# A minibinder for an Escherichia coli alpha-2,8-polysialyltransferase family protein

Target sequence: MIFDASLKKLRKLFVNPIGFFRDSWFFNSKNKAEELLSPLKIKSKNIFIISNLGQLKKAESFVQKFSKRSNYLIVLATEKNTEMPKIIVEQINNKLFSSYKVLFIPTFPNVFSLKKVIWFYNVYNYLVLNSKAKDAYFMSYAQHYAIFVYLFKKNNIRCSLIEEGTGTYKTEKENPVLNI

Starting binder: MKVTEKQSVKVLVKDMELVKEIIKKYGIKDDEAQFGLIESFKSVAQKYLKKGDLEKAEDFLKEMKKKYLG

Backbone model:
Amino acid sequence: MIFDASLKKLRKLFVNPIGFFRDSWFFNSKNKAEELLSPLKIKSKNIFIISNLGQLKKAESFVQKFSKRSNYLIVLATEKNTEMPKIIVEQINNKLFSSYKVLFIPTFPNVFSLKKVIWFYNVYNYLVLNSKAKDAYFMSYAQHYAIFVYLFKKNNIRCSLIEEGTGTYKTEKENPVLNI
Amino acid sequence: MKVTEKQSVKVLVKDMELVKEIIKKYGIKDDEAQFGLIESFKSVAQKYLKKGDLEKAEDFLKEMKKKYLG
């Protein structure tokens, strides 16, 4: 089954990165990340990942209450809602977020697409590797976010979940990340 | 010289809206074909935006709209 084969290749990436690099798909996607994101330097100690206006509001509330550090905002956008990134960039509070990046991502399918998984891995990995953050804050750990969280954790960046519906703050210990 | 993030978002939204119209006009149903088209248009627009050439990014969108949408 194609779905199971895609999960097997994803597990191979986490267990044997050298063997995964011999598969030409992953290597070609690395050049795409540099094309899309370069130059990128994230000097902020905190990174917040959001995809809608409600999540922006929660991130700003959290920053006002708890943060004395510099904060960087990553806005994830898809082709399914092109109005949302326009609204968000107009409403970002520059006193709370020193800078931001809008990242246009592919829609994650119901069926695993290995090309999309490799795309997410390489793009998110490039972003993480060009970051000096100590903490990353998420509103979800599901699907492609799990790849992002894995890459942050691999680079010794702590991941925390801010729950979207309740505003409940959780650490990675309270909400295990890798169901993949 | 340098394109702002707000300017980049504005162009990339136009790029996505253009690709959606092309996908609809030509009845492109296949997910991998849609992904390839979206990534191709984004890559070209992003190339010009990265160079700070907002005008060429806008001209690319105008040319592609003319070519595929009439």
């Amino acid at each position: 089954m194609i779905f199971d084969a895609s999960l097997k290749k994803l597990r191979k990436l986490f267990v044997n990165p050298i063997g995964f690099f011999r598969d030409s798909w992953f290597f070609n996607s690395k050049n795409k990340a540099e094309e899309l994101l370069s130059p990128l330097k994230i000097k902020s100690k905190n990174i917040f990942i959001i995809s809608n206006l409600g999540q922006l509001k929660k991130a700003e509330s959290f920053v006002q209450k708890f943060s004395k550090r510099s904060n960087y905002l990553i806005v994830l956008a898809t082709e399914k809602n092109t109005e949302m990134p326009k609204i968000i960039v107009e409403q970002i509070n520059n006193k709370l977020f020193s800078s931001y990046k809008v990242l246009f991502i592919p829609t994650f399918p119901n069926v695993f697409s290995l090309k999309k998984v490799i795309w997410f891995y390489n793009v998110y990995n490039y972003l993480v590797l060009n970051s000096k953050a100590k903490d990353a804050y998420f509103m979800s750990y599901a699907q492609h976010y799990a790849i992002f969280v894995y890459l942050f954790k691999k680079n010794n960046i702590r991941c925390s979940l801010i729950e979207e519906g309740t505003g409940t703050y959780k650490t990675e210990k309270e909400n295990p990340v890798l169901n993949i | 010289m340098k394109v702002t993030e707000k300017q980049s978002v504005k162009v990339l939204v136009k790029d996505m809206e253009l690709v959606k119209e092309i996908i609809k006009k030509y009845g492109i149903k296949d997910d991998e074909a849609q992904f390839g088209l979206i990534e191709s248009f984004k890559s070209v627009a992003q190339k010009y935006l990265k160079k700070g050439d907002l005008e060429k990014a806008e001209d690319f969108l105008k040319e592609m709209k003319k070519k595929y949408l009439g």

Every structure and binding effect here is a model's prediction, not an experimental finding.

## 1. E5L and K6W

We begin in binder helix 1, with the starting design as the reference. E5 forms a salt bridge with target K101 and hydrogen-bonds to the V102 backbone, while K6 pairs with target E90. Our predicted verdict on E5L with K6W: a large setback. The mutant has no reliable pose. Hydrophobic side chains cannot replace those charge pairs, though either swap could be responsible.

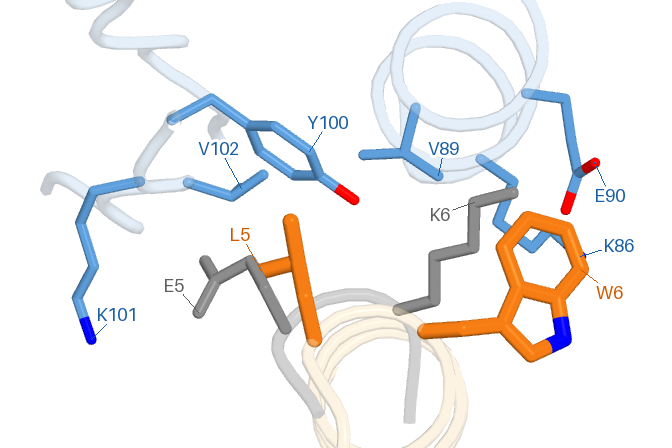
E5L and K6W on the reference pose near target E90 and K101, with old side chains gray, new ones orange and target residues blue. Only one of the repeated predictions is pictured each time, with dashes for its possible hydrogen bonds; the text goes by what most predictions agree on, which may be fewer bonds.

## 2. M16F and K50R

M16, in helix 1, rests against target E79, T82 and F104; K50, in helix 2, meets target S38 and P39. Together, M16F and K50R appear to impair predicted binding severely. No dependable placement emerges, and this mutant cannot separate the swaps.

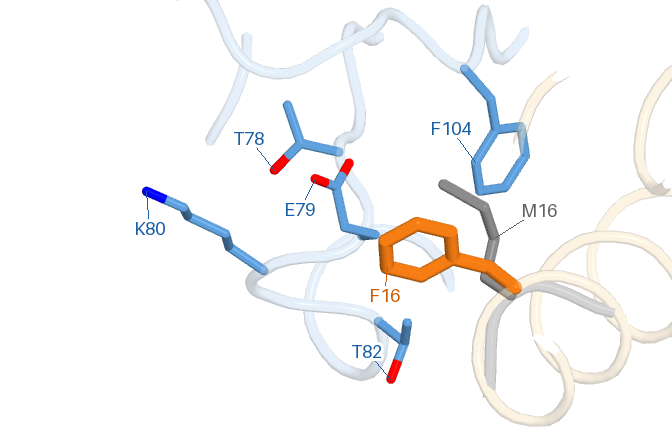
M16F on the reference pose near target E79, T82 and F104.

## 3. S40G

S40, in helix 2, has no lasting contact with the target. S40G renders the binder far less potent in the model. With no trustworthy pose, contacts cannot explain this; glycine's flexibility may destabilize the helix.

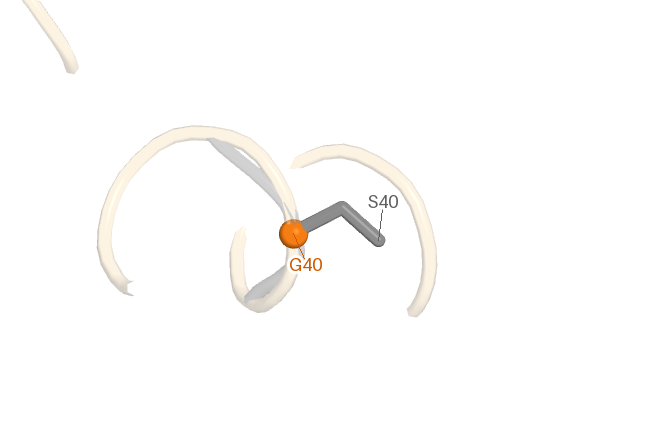
S40G on the reference pose, with no target residue close enough to draw.

## 4. M16F

Now take M16F alone, replacing the methionine that lies against target E79, T82 and F104. In predicted binding, it falls far short of the reference. Its pose is uncertain, perhaps because a rigid ring fits poorly among the present neighbors.

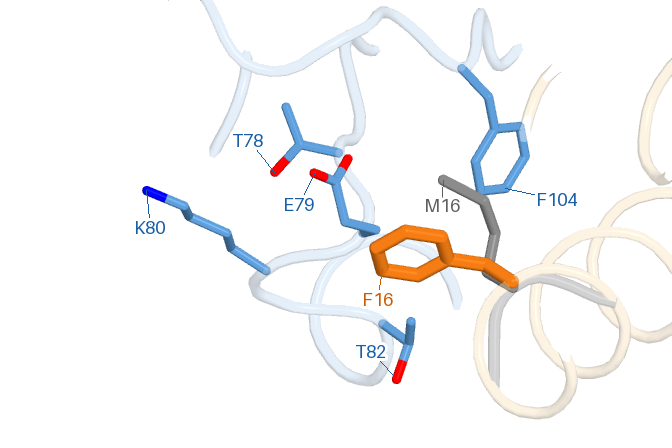
M16F on the reference pose beside target E79, T82 and F104.

## 5. L12M and E32D

L12, in helix 1, leans on target F104, and E32, in helix 2, grazes target S113 and K115. Once L12M and E32D are introduced, the predicted binding becomes much weaker. The model finds no convincing arrangement, so why these conservative swaps cost so much is unclear.

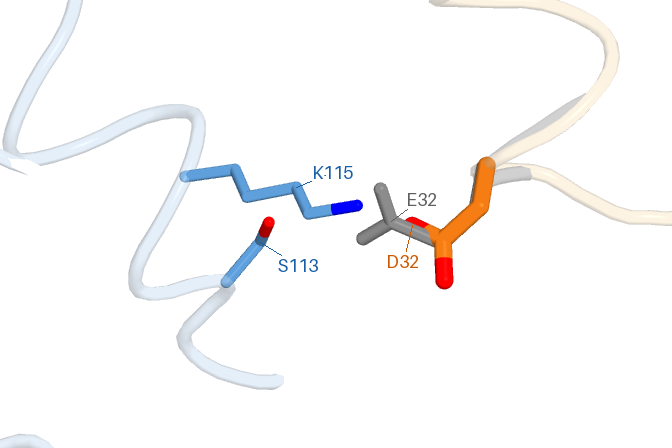
E32D on the reference pose near target S113 and K115.

## 6. E17R and F35W

E17, in helix 1, hydrogen-bonds to target T82, close to the like-charged E83. F35, in helix 2, nestles against target P106, K116 and W119. One would expect the E17R and F35W mutant to bind far more weakly than the reference. No reliable pose appears. Tryptophan may be too bulky, or arginine may disrupt the hydrogen bond.

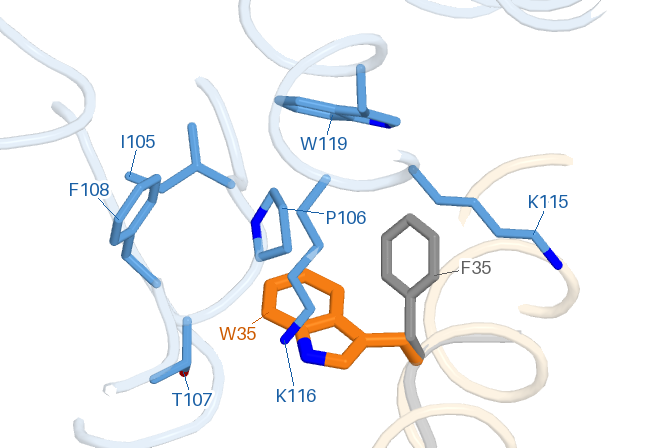
F35W on the reference pose near target P106, K116 and W119.

## 7. D31S and K42R

In helix 2, D31 pairs with target K116, while K42 touches target L36 and hydrogen-bonds to the F104 backbone. The predicted result of D31S with K42R: a major setback. The placement is unresolved. Arginine keeps its position's charge and serine does not, so the missing salt bridge is the likelier cause.

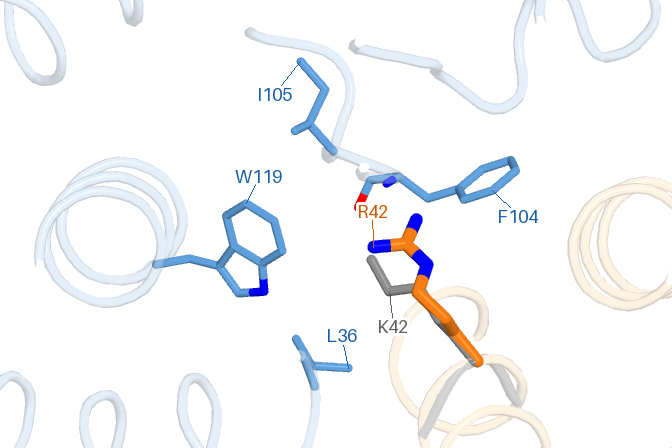
K42R on the reference pose near target L36 and F104.

## 8. I38R and K42R

Here K42R, at the contact with target L36 and F104, comes with I38R, replacing a helix 2 isoleucine that lies against target E79. The pair appears to improve predicted binding greatly, and becomes the reference.

R38 forms a salt bridge with target E79, although binder K20 stops packing there. R42 keeps the backbone hydrogen bond and adds packing against target F104. Charge matching and arginine's broad, flat tip may both help; neither swap is tested alone.

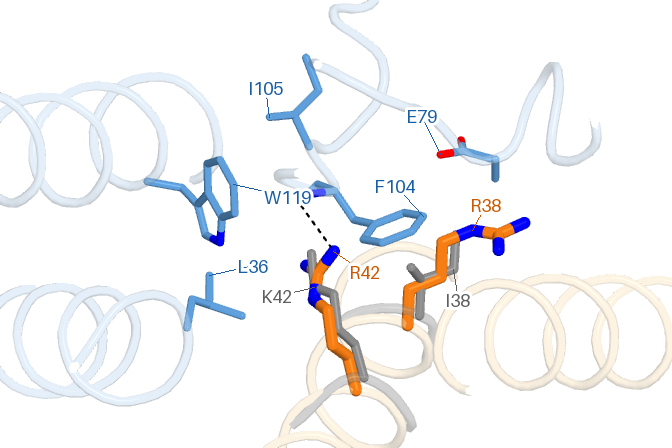
I38R and K42R with target L36, E79 and F104.

## 9. K20D and E39L

K20, in helix 1, now only brushes target E79. E39, in helix 2, pairs with target K32 and hydrogen-bonds to W119. K20D and E39L render the binder much less potent in the prediction. L39 still touches target W119 but loses the polar bonds, while D20 puts an acid near target E79. Either could hurt.

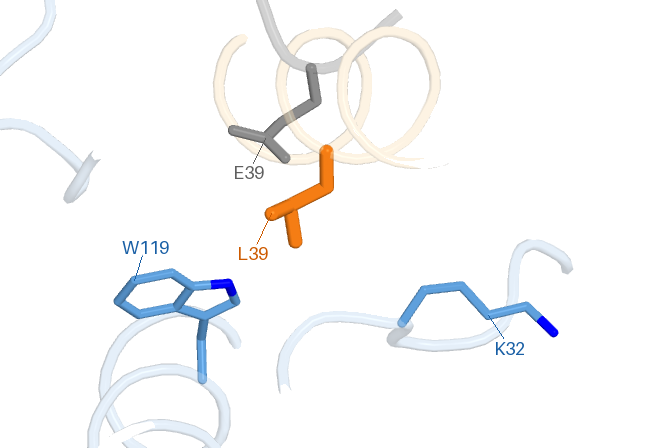
E39L with target K32 and W119.

## 10. G36D

G36, in helix 2, makes no consistent target contact. Standing against the reference, G36D outperforms it in predicted binding, so we carry it forward.

D36 forms a salt bridge with target K115, the pose shifts, and binder F35 reaches target W25. This lone swap probably works by complementing the lysine's charge, and replacing glycine may also steady the helix.

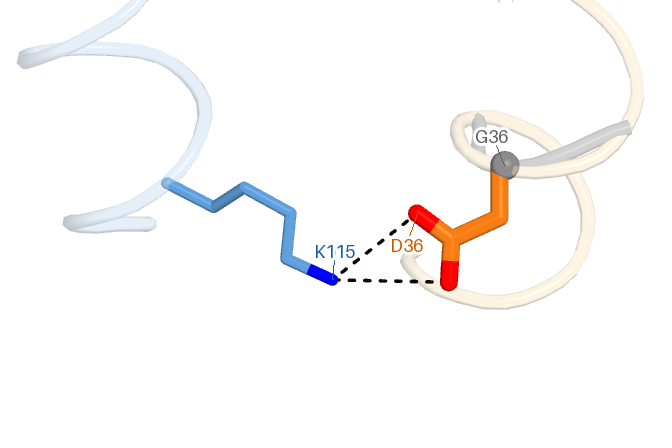
G36D with target K115.

## 11. E5T and V13K

In helix 1, E5 bonds with target K101 and V102, and V13 sits against target T82, K86 and F104. With E5T and V13K in place, we have a far weaker predicted binder.

T5 retains only packing on target Y100. K13 pairs with target E83, but the binder moves and its K6 loses target E90. The new salt bridge apparently cannot repay those losses.

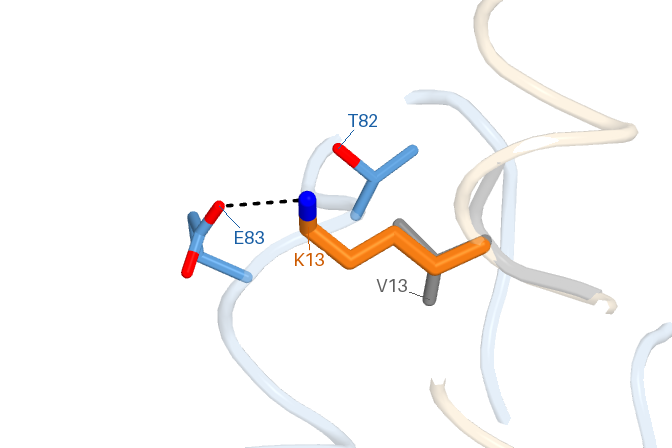
V13K near target T82 and E83, with the earlier binder laid onto the new pose.

## 12. V13S and M16F

V13 touches target T82, K86 and F104; one helical turn along, M16 touches target T78, E79 and F104. One would expect the V13S and M16F mutant to bind more tightly than the reference, which it now replaces.

In a shifted pose, S13 hydrogen-bonds to the target's T82 backbone, and F16 lies against target E79 and F104. Remember that M16F alone fared badly. The smaller serine may make room for the ring, although the swaps kept in between could matter too.

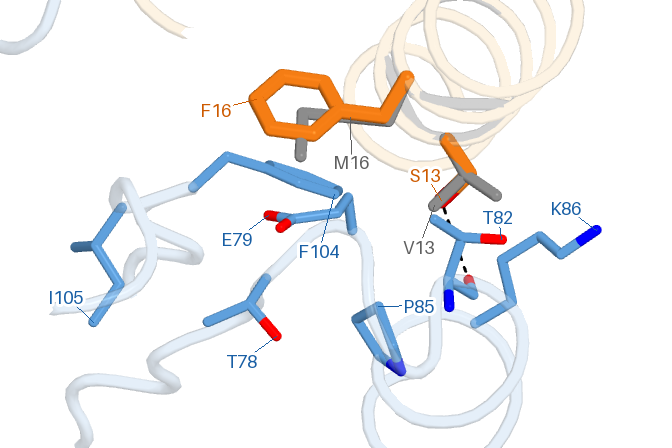
V13S and M16F near target E79, T82 and F104, with the earlier binder laid onto the new pose.

## 13. S13D and Q46F

S13 holds the target's T82 backbone, and Q46, in helix 2, rests on target E35. Our prediction for S13D with Q46F: a large step back.

D13 pairs with target K86, but gives up the backbone bond and approaches the like-charged E83. F46 meets target L36. Elsewhere, binder R38 regains its lapsed salt bridge with target E79, while binder E5 loses its own with K101. The lost bonds and repulsion plausibly outweigh the gains.

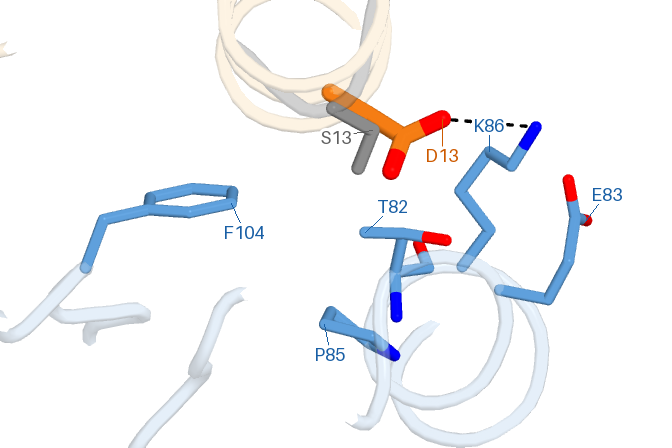
S13D with target T82, E83 and K86.

## 14. E39T and R42F

In helix 2, E39 pairs with target K32, and R42 packs against target L36 and F104 while bonding to the latter's backbone. E39T and R42F appear to impair predicted binding. The pose shifts, T39 touches target W119, and F42 preserves the packing. Both positions lose their polar bonds, which likely explains the decline.

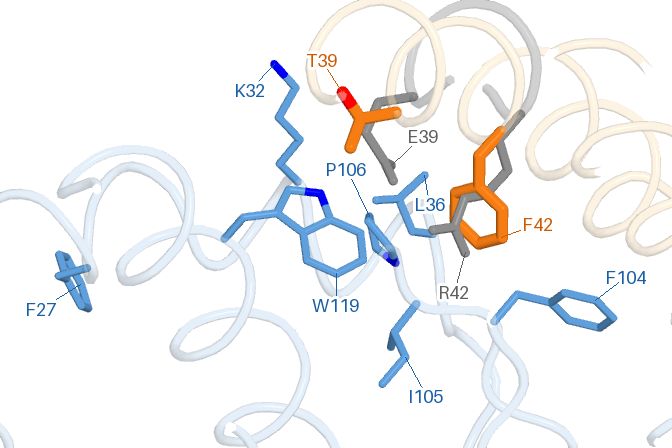
E39T and R42F with target K32, L36, F104 and W119.

## 15. I22V and K50Q

I22, in helix 1, skims target L7, while K50, in helix 2, hydrogen-bonds to the backbone of target E34 and S38. I22V and K50Q leave predicted potency about the same, so the reference stays.

V22 has no stable contact. Q50 keeps the backbone bonds and adds target E35, while binder S43 lets go of target K32. Position 50 seems to need hydrogen bonding more than charge.

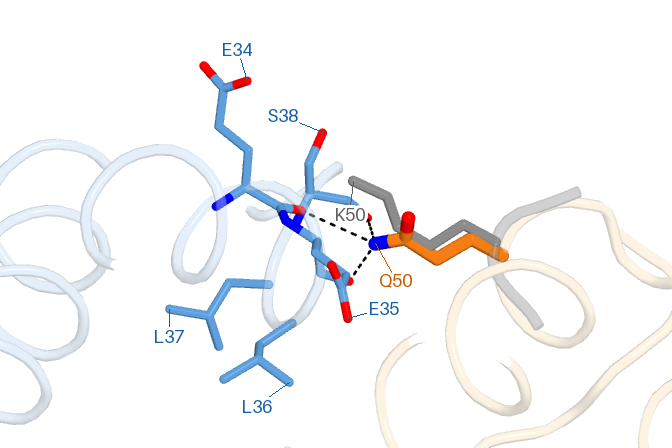
K50Q with target E34, E35 and S38.

## 16. S13V and R42Y

S13 and R42 hydrogen-bond to the target backbone at T82 and F104, respectively. In predicted binding, S13V with R42Y trails the reference by a wide margin. Both new side chains touch target F104 in a shifted pose, but those backbone bonds disappear. Valine may also crowd binder F16, as we suspect in mutant 4.

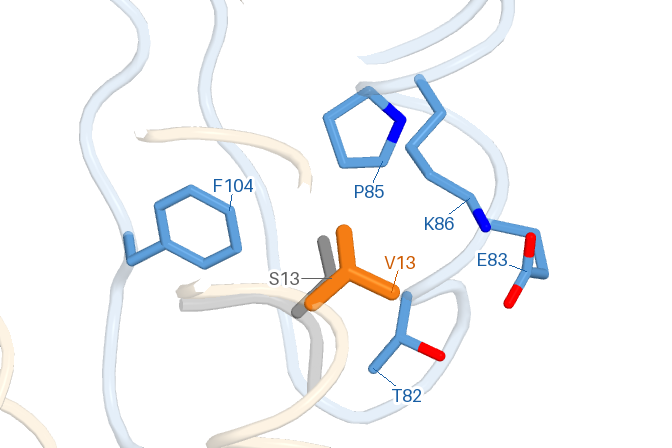
S13V with target T82, K86 and F104.

## 17. F35L

F35, in helix 2, lies against target P106, K115, K116 and W119. Once F35L is introduced, the binder is expected to become much weaker.

L35 touches the same residues, yet the pose moves, and binder E5 and E39 lose their salt bridges with target K101 and K32. The flat ring may seat the binder in a way leucine cannot.

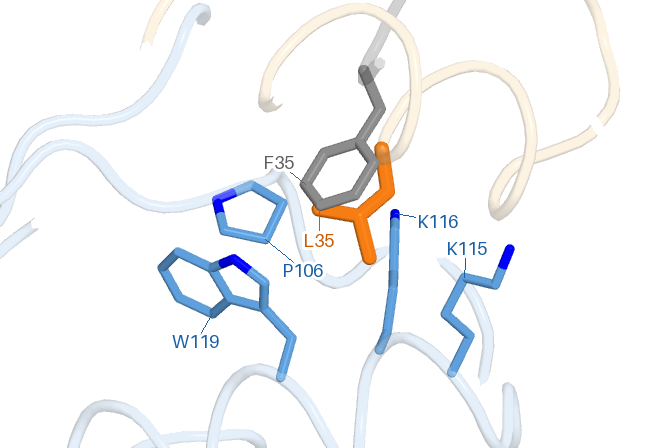
F35L with target P106, K115, K116 and W119.

## 18. D30W and D36V

D30, in a binder loop, has no persistent target contact, while D36, in helix 2, pairs with target K115. One would expect the D30W and D36V mutant to bind far more weakly. It has no credible pose. Losing the salt bridge is a plausible cause, though tryptophan could also disturb the loop.

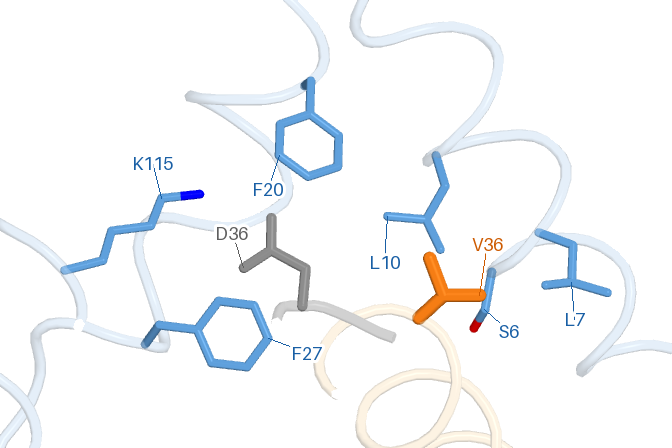
D36V on the reference pose near target L7, L10 and K115.

## What this target favors

The best design is mutant 12, carrying V13S, M16F, G36D, I38R and K42R. It has a confidently modelled interface and is predicted to bind far better than the starting design.

Final binder: MKVTEKQSVKVLSKDFELVKEIIKKYGIKDDEAQFDLRESFRSVAQKYLKKGDLEKAEDFLKEMKKKYLG

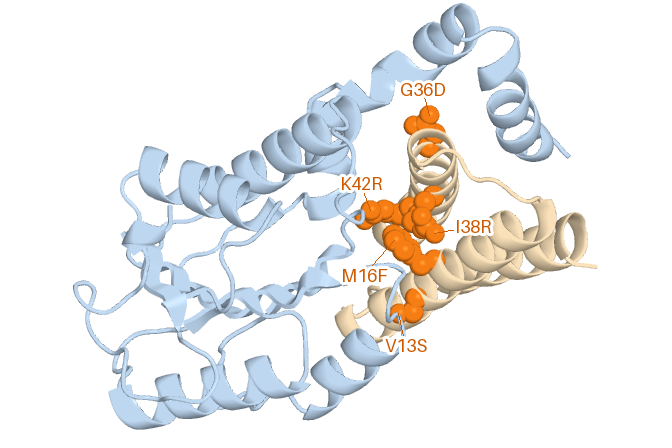
The final complex, with the target pale blue, the binder pale orange and side chains that differ from the start as orange spheres.

Along binder helix 1, the predictions favor an acid at 5 and a base at 6, facing target K101 and E90. L12 and F16 cover target F104, with the ring at 16 favored alongside a small hydrogen-bonding serine at 13, which binds the target's T82 backbone.

Along helix 2, they favor phenylalanine at 35 against target P106 and W119, and acids at 31, 36 and 39 for target K116, K115 and K32. Arginines at 38 and 42 do well together, meeting target E79 and the F104 backbone. Position 50 appears to accept lysine or glutamine as a hydrogen-bond donor.

The predictions argue against glycine at 40, leucine at 35, and phenylalanine at 16 beside valine at 13. Although the evidence comes from paired swaps, they also discourage trading salt bridges or backbone hydrogen bonds for hydrophobic packing alone.